# Minibinder variants against an archaeal winged helix-turn-helix transcriptional regulator

Target sequence: MSIDGVIRYSDCLINIVMVADAGCENMVTDKVKRELEMLKRHLIILKHVMENEPIGILKLAEETGIPSHKVRYSLRVLEQEGLIAASAPGAVTTERTEAFLRDLDIAIDGLQETVRGLKEIKLER

Starting binder: QKRKPTRKEVESLVFFEFSGQGEEGERKAERMLEALKDPDLANRFLDLFDTESPELDAFIKEVLQ

Backbone model:
Amino acid sequence: MSIDGVIRYSDCLINIVMVADAGCENMVTDKVKRELEMLKRHLIILKHVMENEPIGILKLAEETGIPSHKVRYSLRVLEQEGLIAASAPGAVTTERTEAFLRDLDIAIDGLQETVRGLKEIKLER
Amino acid sequence: QKRKPTRKEVESLVFFEFSGQGEEGERKAERMLEALKDPDLANRFLDLFDTESPELDAFIKEVLQ
Repeated sequence: MSIDGVIRYSDCLINIVMVADAGCENMVTDKVKRELEMLKRHLIILKHVMENEPIGILKLAEETGIPSHKVRYSLRVLEQEGLIAASAPGAVTTERTEAFLRDLDIAIDGLQETVRGLKEIKLER
Repeated sequence: QKRKPTRKEVESLVFFEFSGQGEEGERKAERMLEALKDPDLANRFLDLFDTESPELDAFIKEVLQ
């Protein structure tokens, strides 16, 4: 599965959580939803670096529509994970990016299975 | 938890910030790296990145002033 497919699955998982939140604020699930939204943002930015490397913050913010301060944080996270590196002309991917993409599909499938399992927990009266 | 930023961490973030802006970006990066030898400024810089702070633009402008 491509990174585009993973991004679509991430959006699907976020939408499932929002529907399950059925018009109530739910502190129990909000944290999980925020973490999934953060993951989606990191993957969107990684996708853009993969396609346009080398690329800087201003171009990334312009092309993704993500505010620059959020782009900065995502670049820092991606660099800390070894998925991108700083260079004079801009952000670039690393050899670790390839390994990450191979494993990402399995990791997302696991998240999807976990979310589906939540609906099997009967809390009805 | 506050920790001392490494020089390499500071350099990476400065390169992310000013890359792709030609000679002007390179001059800004050099000035920023010089200013961030001050550990208080380096700590603030890193904290603004780590907290997703929109104040980072104002901080950069102030340092490069």

All structures and effects on binding here are a model's predictions, not measurements.

## Phe49 to Trp

Here's what Phe49 to Trp does to this binder: it raises predicted affinity by a large margin. In binder helix 3, phenylalanine rests against the target's Arg72. Tryptophan keeps that contact, reaches target Ile57 and Arg76, and hydrogen-bonds to the Arg72 backbone, while binder Leu46 and Asp50 stop packing against Arg76. Arginine has a hydrocarbon stem that nonpolar groups can cover, so spanning both arginines plausibly helps. This variant becomes the baseline.

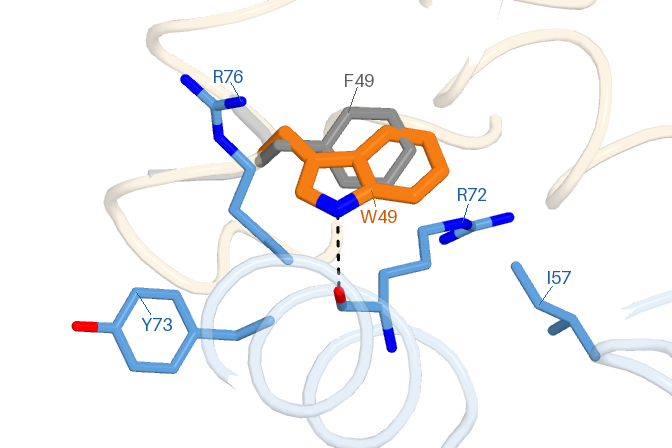
Phe49 to Trp near target Ile57, Arg72, Tyr73 and Arg76, with the old side chain gray, the new one orange and target residues blue. Each close-up shows one of several predicted models, with close polar atoms joined by dashes; the text follows the consensus of the predictions, so the two can differ.

## Leu13 to Asp, Asp50 to Glu, Leu56 to Ile

These mutations likely make the binder much looser than the baseline. Binder Asp13 swaps leucine's packing against target Arg76 for a salt bridge, but binder Glu9 and position 50 both lose their bridges to that arginine. Ile56 lies against target Arg72, as leucine did. Disrupted pairing around Arg76 may be the cost, though no single mutation can be blamed. The baseline stays.

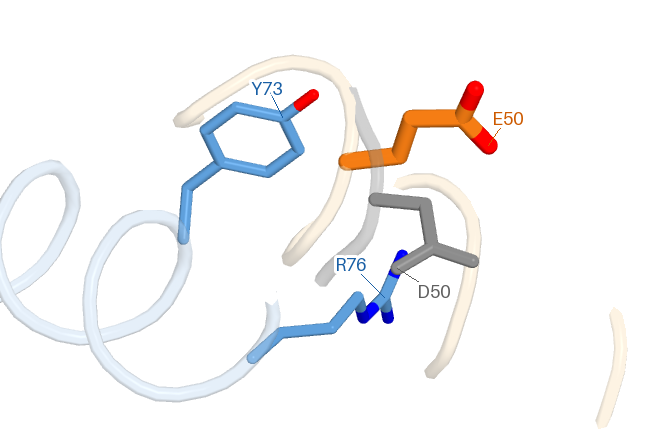
Asp50 to Glu beside target Tyr73 and Arg76.

## Glu17 to Lys, Leu46 to Phe

Honestly, this double mutant looks like a large step backward in the prediction, and the model cannot place it reliably. In the baseline, Glu17 of binder helix 1 forms a salt bridge with target Arg72, and binder Leu46 only grazes target Arg76. Lysine would put a positive charge beside Arg72, a plausible but unisolated cause. Neither mutation is kept.

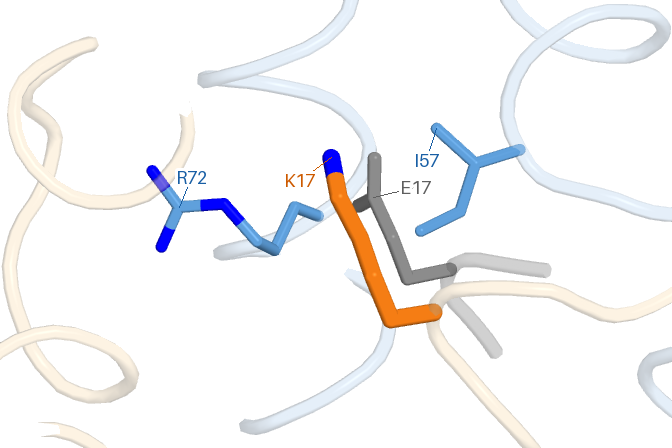
Glu17 to Lys near target Ile57 and Arg72.

## Glu9 to Ile, Glu17 to Gly, Asp57 to Ala

Together, these mutations sharply lower predicted affinity, leaving no dependable bound structure. They remove the binder carboxylates that pair with target Arg76 (Glu9) and Arg72 (Glu17 and Asp57). Neutral replacements cannot balance those charges, and glycine may also loosen helix 1. The variant is dropped.

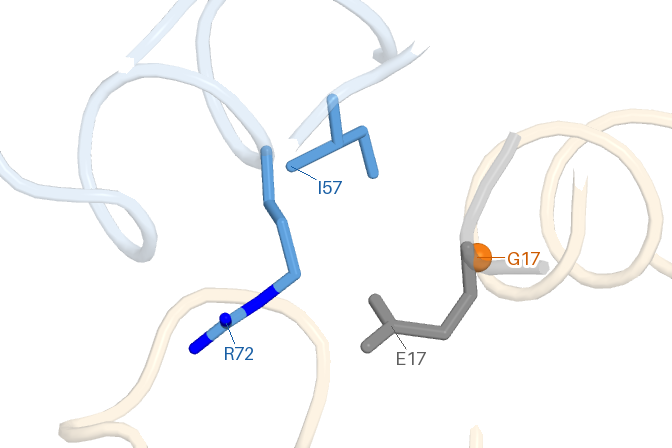
Glu17 to Gly near target Ile57 and Arg72.

## Gln21 to Phe

Gln21 to Phe likely makes a far looser binder. The glutamine, in a binder loop, just brushes target Leu58, whereas phenylalanine settles against Leu58, Lys59 and Glu62. The binder shifts, gaining a backbone hydrogen bond from its Phe16 to target Ile57 but losing the bridge from its Glu9 to target Arg76 and Phe16's contact with target Glu79. The ring seems to gain local packing at the expense of the wider fit, and Gln21 stays.

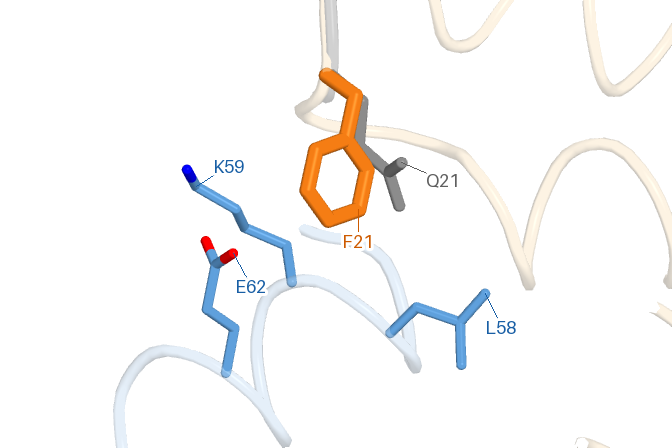
Gln21 to Phe near target Leu58, Lys59 and Glu62, with the old binder laid onto the new pose.

## Glu17 to Ile, Asp57 to Leu

This mutant looks like a major setback for predicted binding, with no trustworthy placement on the target. Both binder acids form salt bridges with target Arg72 in the baseline. Isoleucine and leucine could cover an arginine's stem but offer nothing to its charged tip, which suggests that Arg72 needs an acidic partner. The baseline is unchanged.

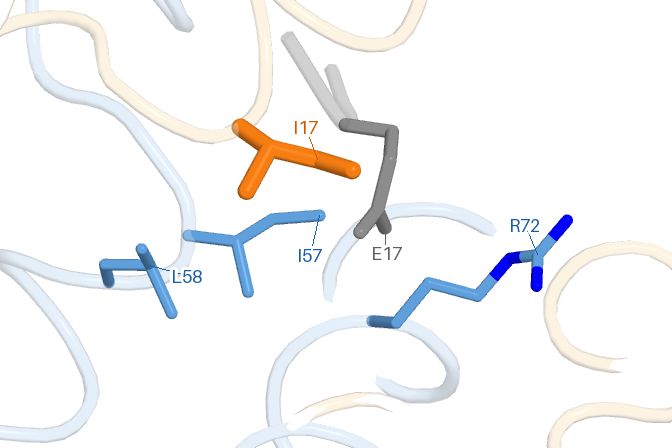
Glu17 to Ile near target Ile57, Leu58 and Arg72.

## Phe16 to Lys, Glu52 to Asp, Ile60 to Lys

Here's what this trio does: it greatly lowers predicted affinity, and the binding mode becomes uncertain. Binder Phe16 occupies a mostly nonpolar target patch of Leu75, Glu79, Ile84, Ala85, Ala86 and Ala91, where lysine's charge would be costly to bury. Binder Glu52 pairs with target Arg41 and leans on Tyr73, and the shorter aspartate might fall short. Binder Lys60 would add positive charge near target Arg72. Any of these could contribute, and none is kept.

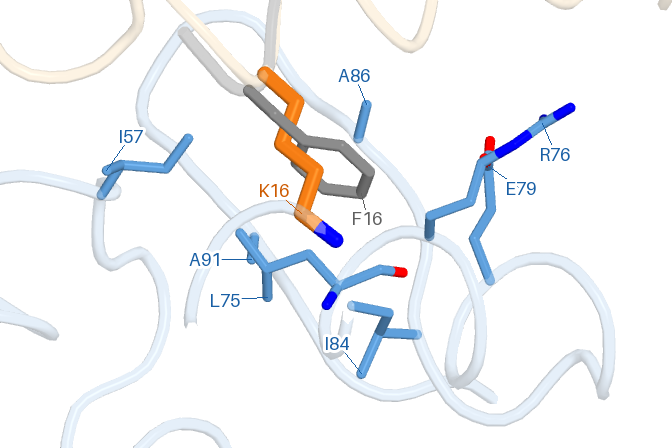
Phe16 to Lys near target Leu75, Glu79, Ile84, Ala86 and Ala91, with the variant laid onto the earlier design's pose.

## Glu9 to Arg

Relative to the baseline, Glu9 to Arg likely makes a much looser binder. The glutamate in binder helix 1 bridges to target Arg76, and with arginine there the model finds no convincing complex. This lone mutation shows that position 9 matters, presumably because attraction has become repulsion. Glu9 stays.

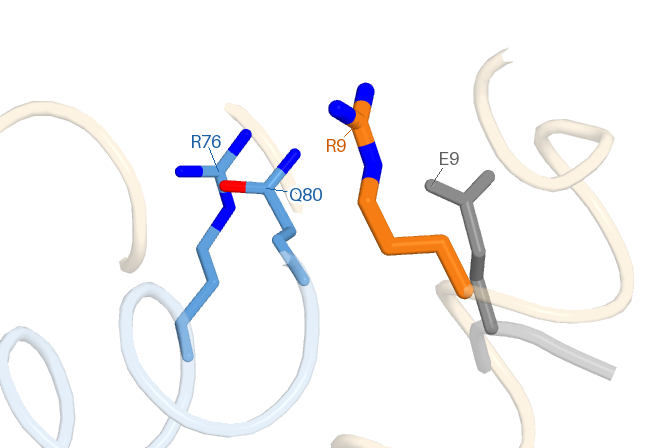
Glu9 to Arg near target Arg76 and Gln80.

## Glu9 to Leu, Leu46 to Phe

Honestly, the pair looks like a step backward in predicted binding. Binder Leu9 gives up the salt bridge to target Arg76 and only skims Glu79. Binder Phe46 presses against Arg76, which leucine hardly reached, but this apparently cannot replace the charge pair. The complex survives with Phe46, adding suspicion that Lys17 drove the earlier collapse. The baseline stays.

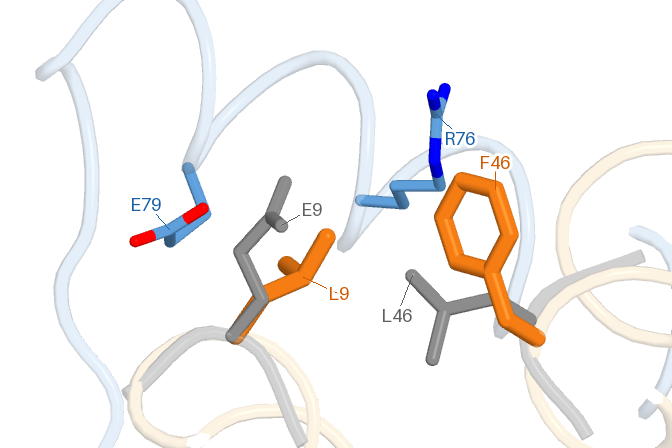
Glu9 to Leu and Leu46 to Phe near target Arg76 and Glu79.

## Phe16 to Leu, Ser19 to Gly

These two mutations raise predicted affinity. Binder Leu16 covers less of the nonpolar patch than phenylalanine but holds on to target Leu75 and Ala86. Binder Ser19 rested on target Pro89, while Gly19 lightly touches Gly56 and the stretch from Ser87 to Gly90. Next door, binder Gly20 gains backbone hydrogen bonds with target Ala88 and Pro89. Smaller residues may let the binder loop draw closer, though the credit cannot be divided. Both mutations enter the baseline.

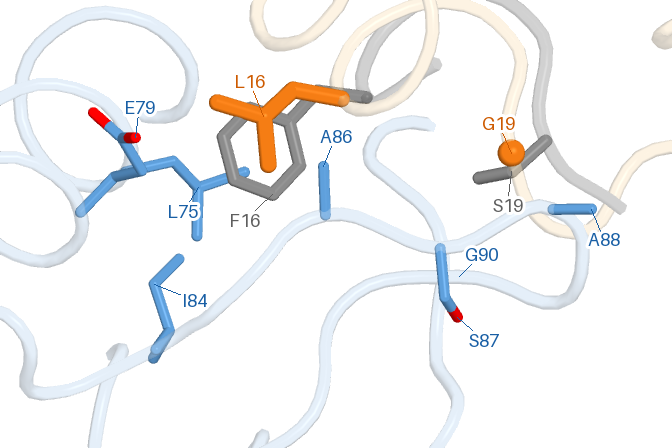
Phe16 to Leu and Ser19 to Gly near target Leu75, Ile84, Ala86, Ser87, Ala88 and Gly90.

## Ile60 to Phe

Ile60 to Phe likely loosens binding. Either side chain, in binder helix 4, makes only glancing contact with target Arg72. Elsewhere, binder Glu17 gains packing against target Ile57, and binder Trp49 recovers its hydrogen bond to the Arg72 backbone. These contacts do not explain the decline. Ile60 stays.

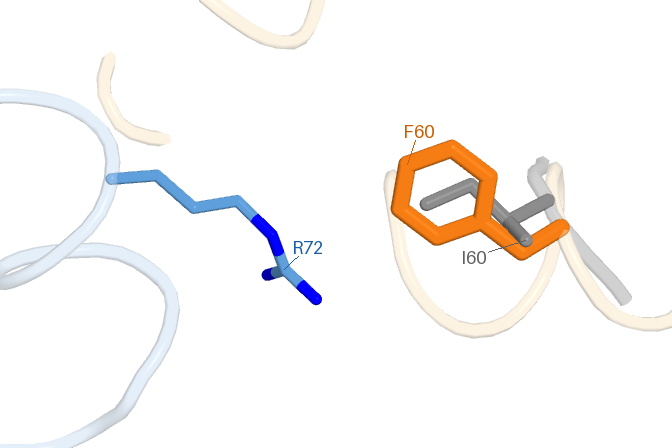
Ile60 to Phe beside target Arg72.

## Asp50 to Glu, Leu56 to Met

This mutant looks like a wash in the prediction. Binder Glu50 preserves the salt bridge to target Arg76, and binder Met56 covers target Arg72 as leucine does. Binder Leu16 trades target Leu75 for Ile84 and Ala91, while hydrogen bonds from binder Ser12 to target Glu79 and from binder Gly20 to target Ala88 disappear. Glu50 is tolerable here, so its earlier partners, Asp13 and Ile56, look more suspect. The baseline is unchanged.

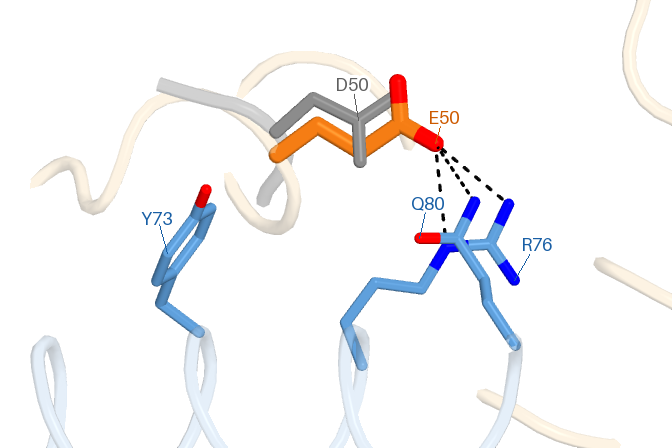
Asp50 to Glu near target Tyr73, Arg76 and Gln80.

## Phe15 to Lys, Asp47 to Glu, Leu56 to Met

Here's what these mutations do: they raise predicted affinity. Binder Lys15 lies along target Ala86 and Ser87, which phenylalanine only brushed, perhaps because a flexible chain follows that strand more easily. Binder position 47 has no lasting target contact either way, and Met56 keeps leucine's contact with target Arg72. Binder Trp49 regains its hydrogen bond to Arg72 and binder Asp50 packs against target Arg76, while binder Glu52 leaves target His69 and Lys70. No mutation is isolated, and all three join the baseline.

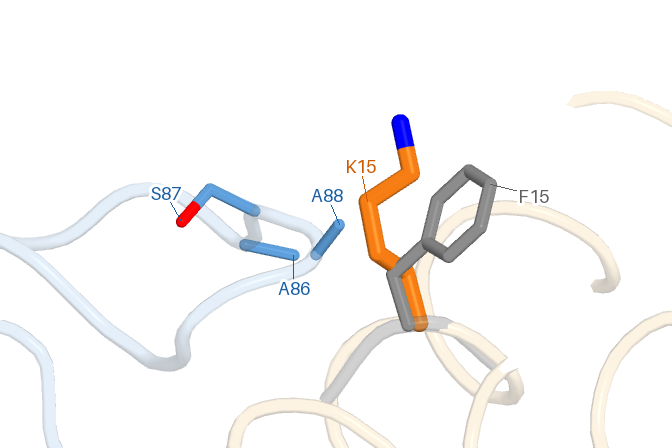
Phe15 to Lys beside target Ala86, Ser87 and Ala88.

## Ser53 to Thr

Ser53 to Thr likely makes the binder neither tighter nor looser. In this binder loop, serine skims target His69, and threonine skims Arg72 as well. Binder Leu16 and Glu52 gain packing, while binder Ser12, Gly20 and Trp49 lose hydrogen bonds to the target. The extra methyl group seems too peripheral to matter, and Ser53 stays.

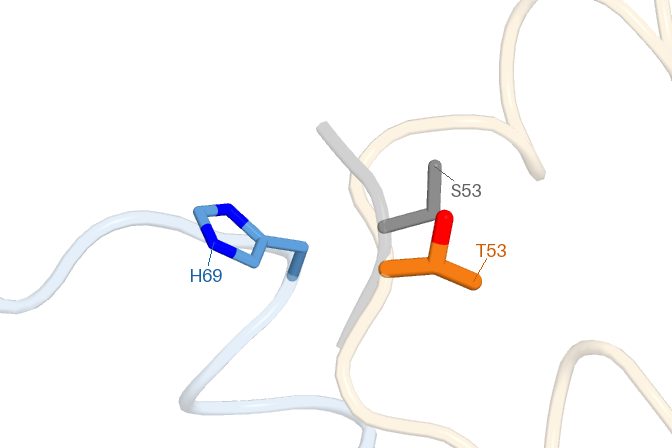
Ser53 to Thr beside target His69.

## Trp49 to Ile

Honestly, the Trp49 to Ile mutant looks about even with the baseline in predicted binding. Binder Ile49 loses tryptophan's contact with target Ile57 and its backbone hydrogen bond to Arg72, yet still lies against both Arg72 and Arg76. The original phenylalanine packed only against Arg72, so covering both arginines may matter more than ring size or the hydrogen bond. Trp49 is retained.

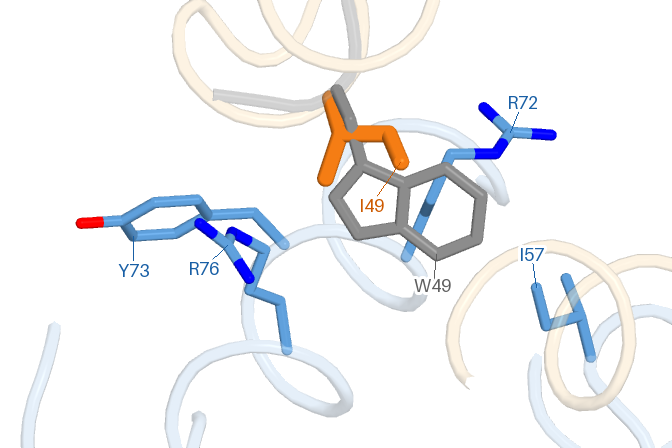
Trp49 to Ile near target Ile57, Arg72, Tyr73 and Arg76.

## Ile60 to Glu

Ile60 to Glu keeps predicted affinity essentially unchanged. Binder Ile60 grazes target Arg72, and glutamate makes no stable target contact. Binder Glu52 regains target His69 and Lys70, and binder Trp49 loses its hydrogen bond. An acid near an arginine apparently adds little unless the two actually pair. The baseline stays.

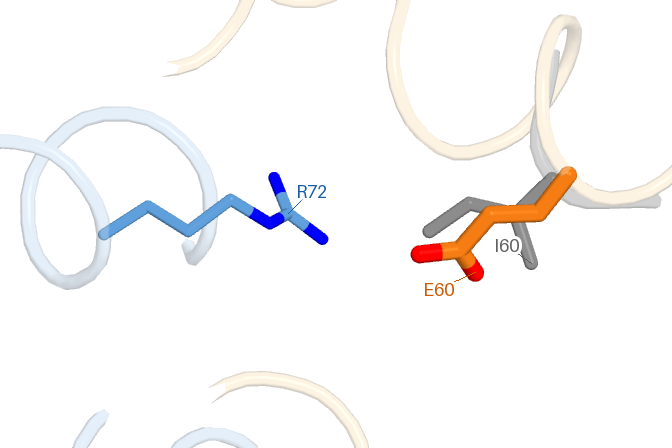
Ile60 to Glu near target Arg72.

## The best design

The best design carries Phe15 to Lys, Phe16 to Leu, Ser19 to Gly, Asp47 to Glu, Phe49 to Trp and Leu56 to Met. It is predicted to bind far better than the starting binder, with a confidently modelled interface.

Final sequence: QKRKPTRKEVESLVKLEFGGQGEEGERKAERMLEALKDPDLANRFLELWDTESPEMDAFIKEVLQ

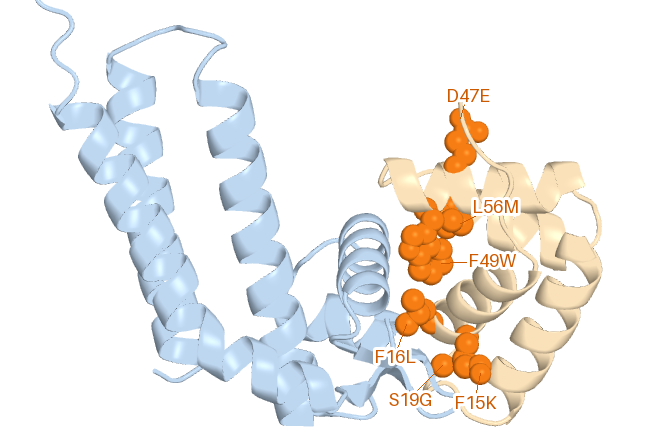
The whole final complex, with the target pale blue, the binder pale orange and side chains that differ from the start as orange spheres.

## What this target wants

The predictions favor acids around the target's arginines: binder Glu9 and Asp50 for Arg76, Glu17 and Asp57 for Arg72, and Glu52 for Arg41. Every variant that removes the acid at 9, 17 or 57 fares worse, although only position 9 is tested alone.

They also favor nonpolar cover for those arginines. Tryptophan or isoleucine at binder position 49 spans target Arg72 and Arg76, flanked by binder Leu13 on Arg76 and leucine or methionine at 56 on Arg72. Beside the target's Leu75 and Ala86 to Pro89, the favored binder has Lys15, a nonpolar Leu16 and Gly19, with Gly20 bonding backbone to backbone.

The predictions argue against positive charge facing the arginines, trading salt bridges for hydrophobic contact, and phenylalanine at binder position 21 or 60. Extra contact is worth little if it pulls the binder away from its charge pairs.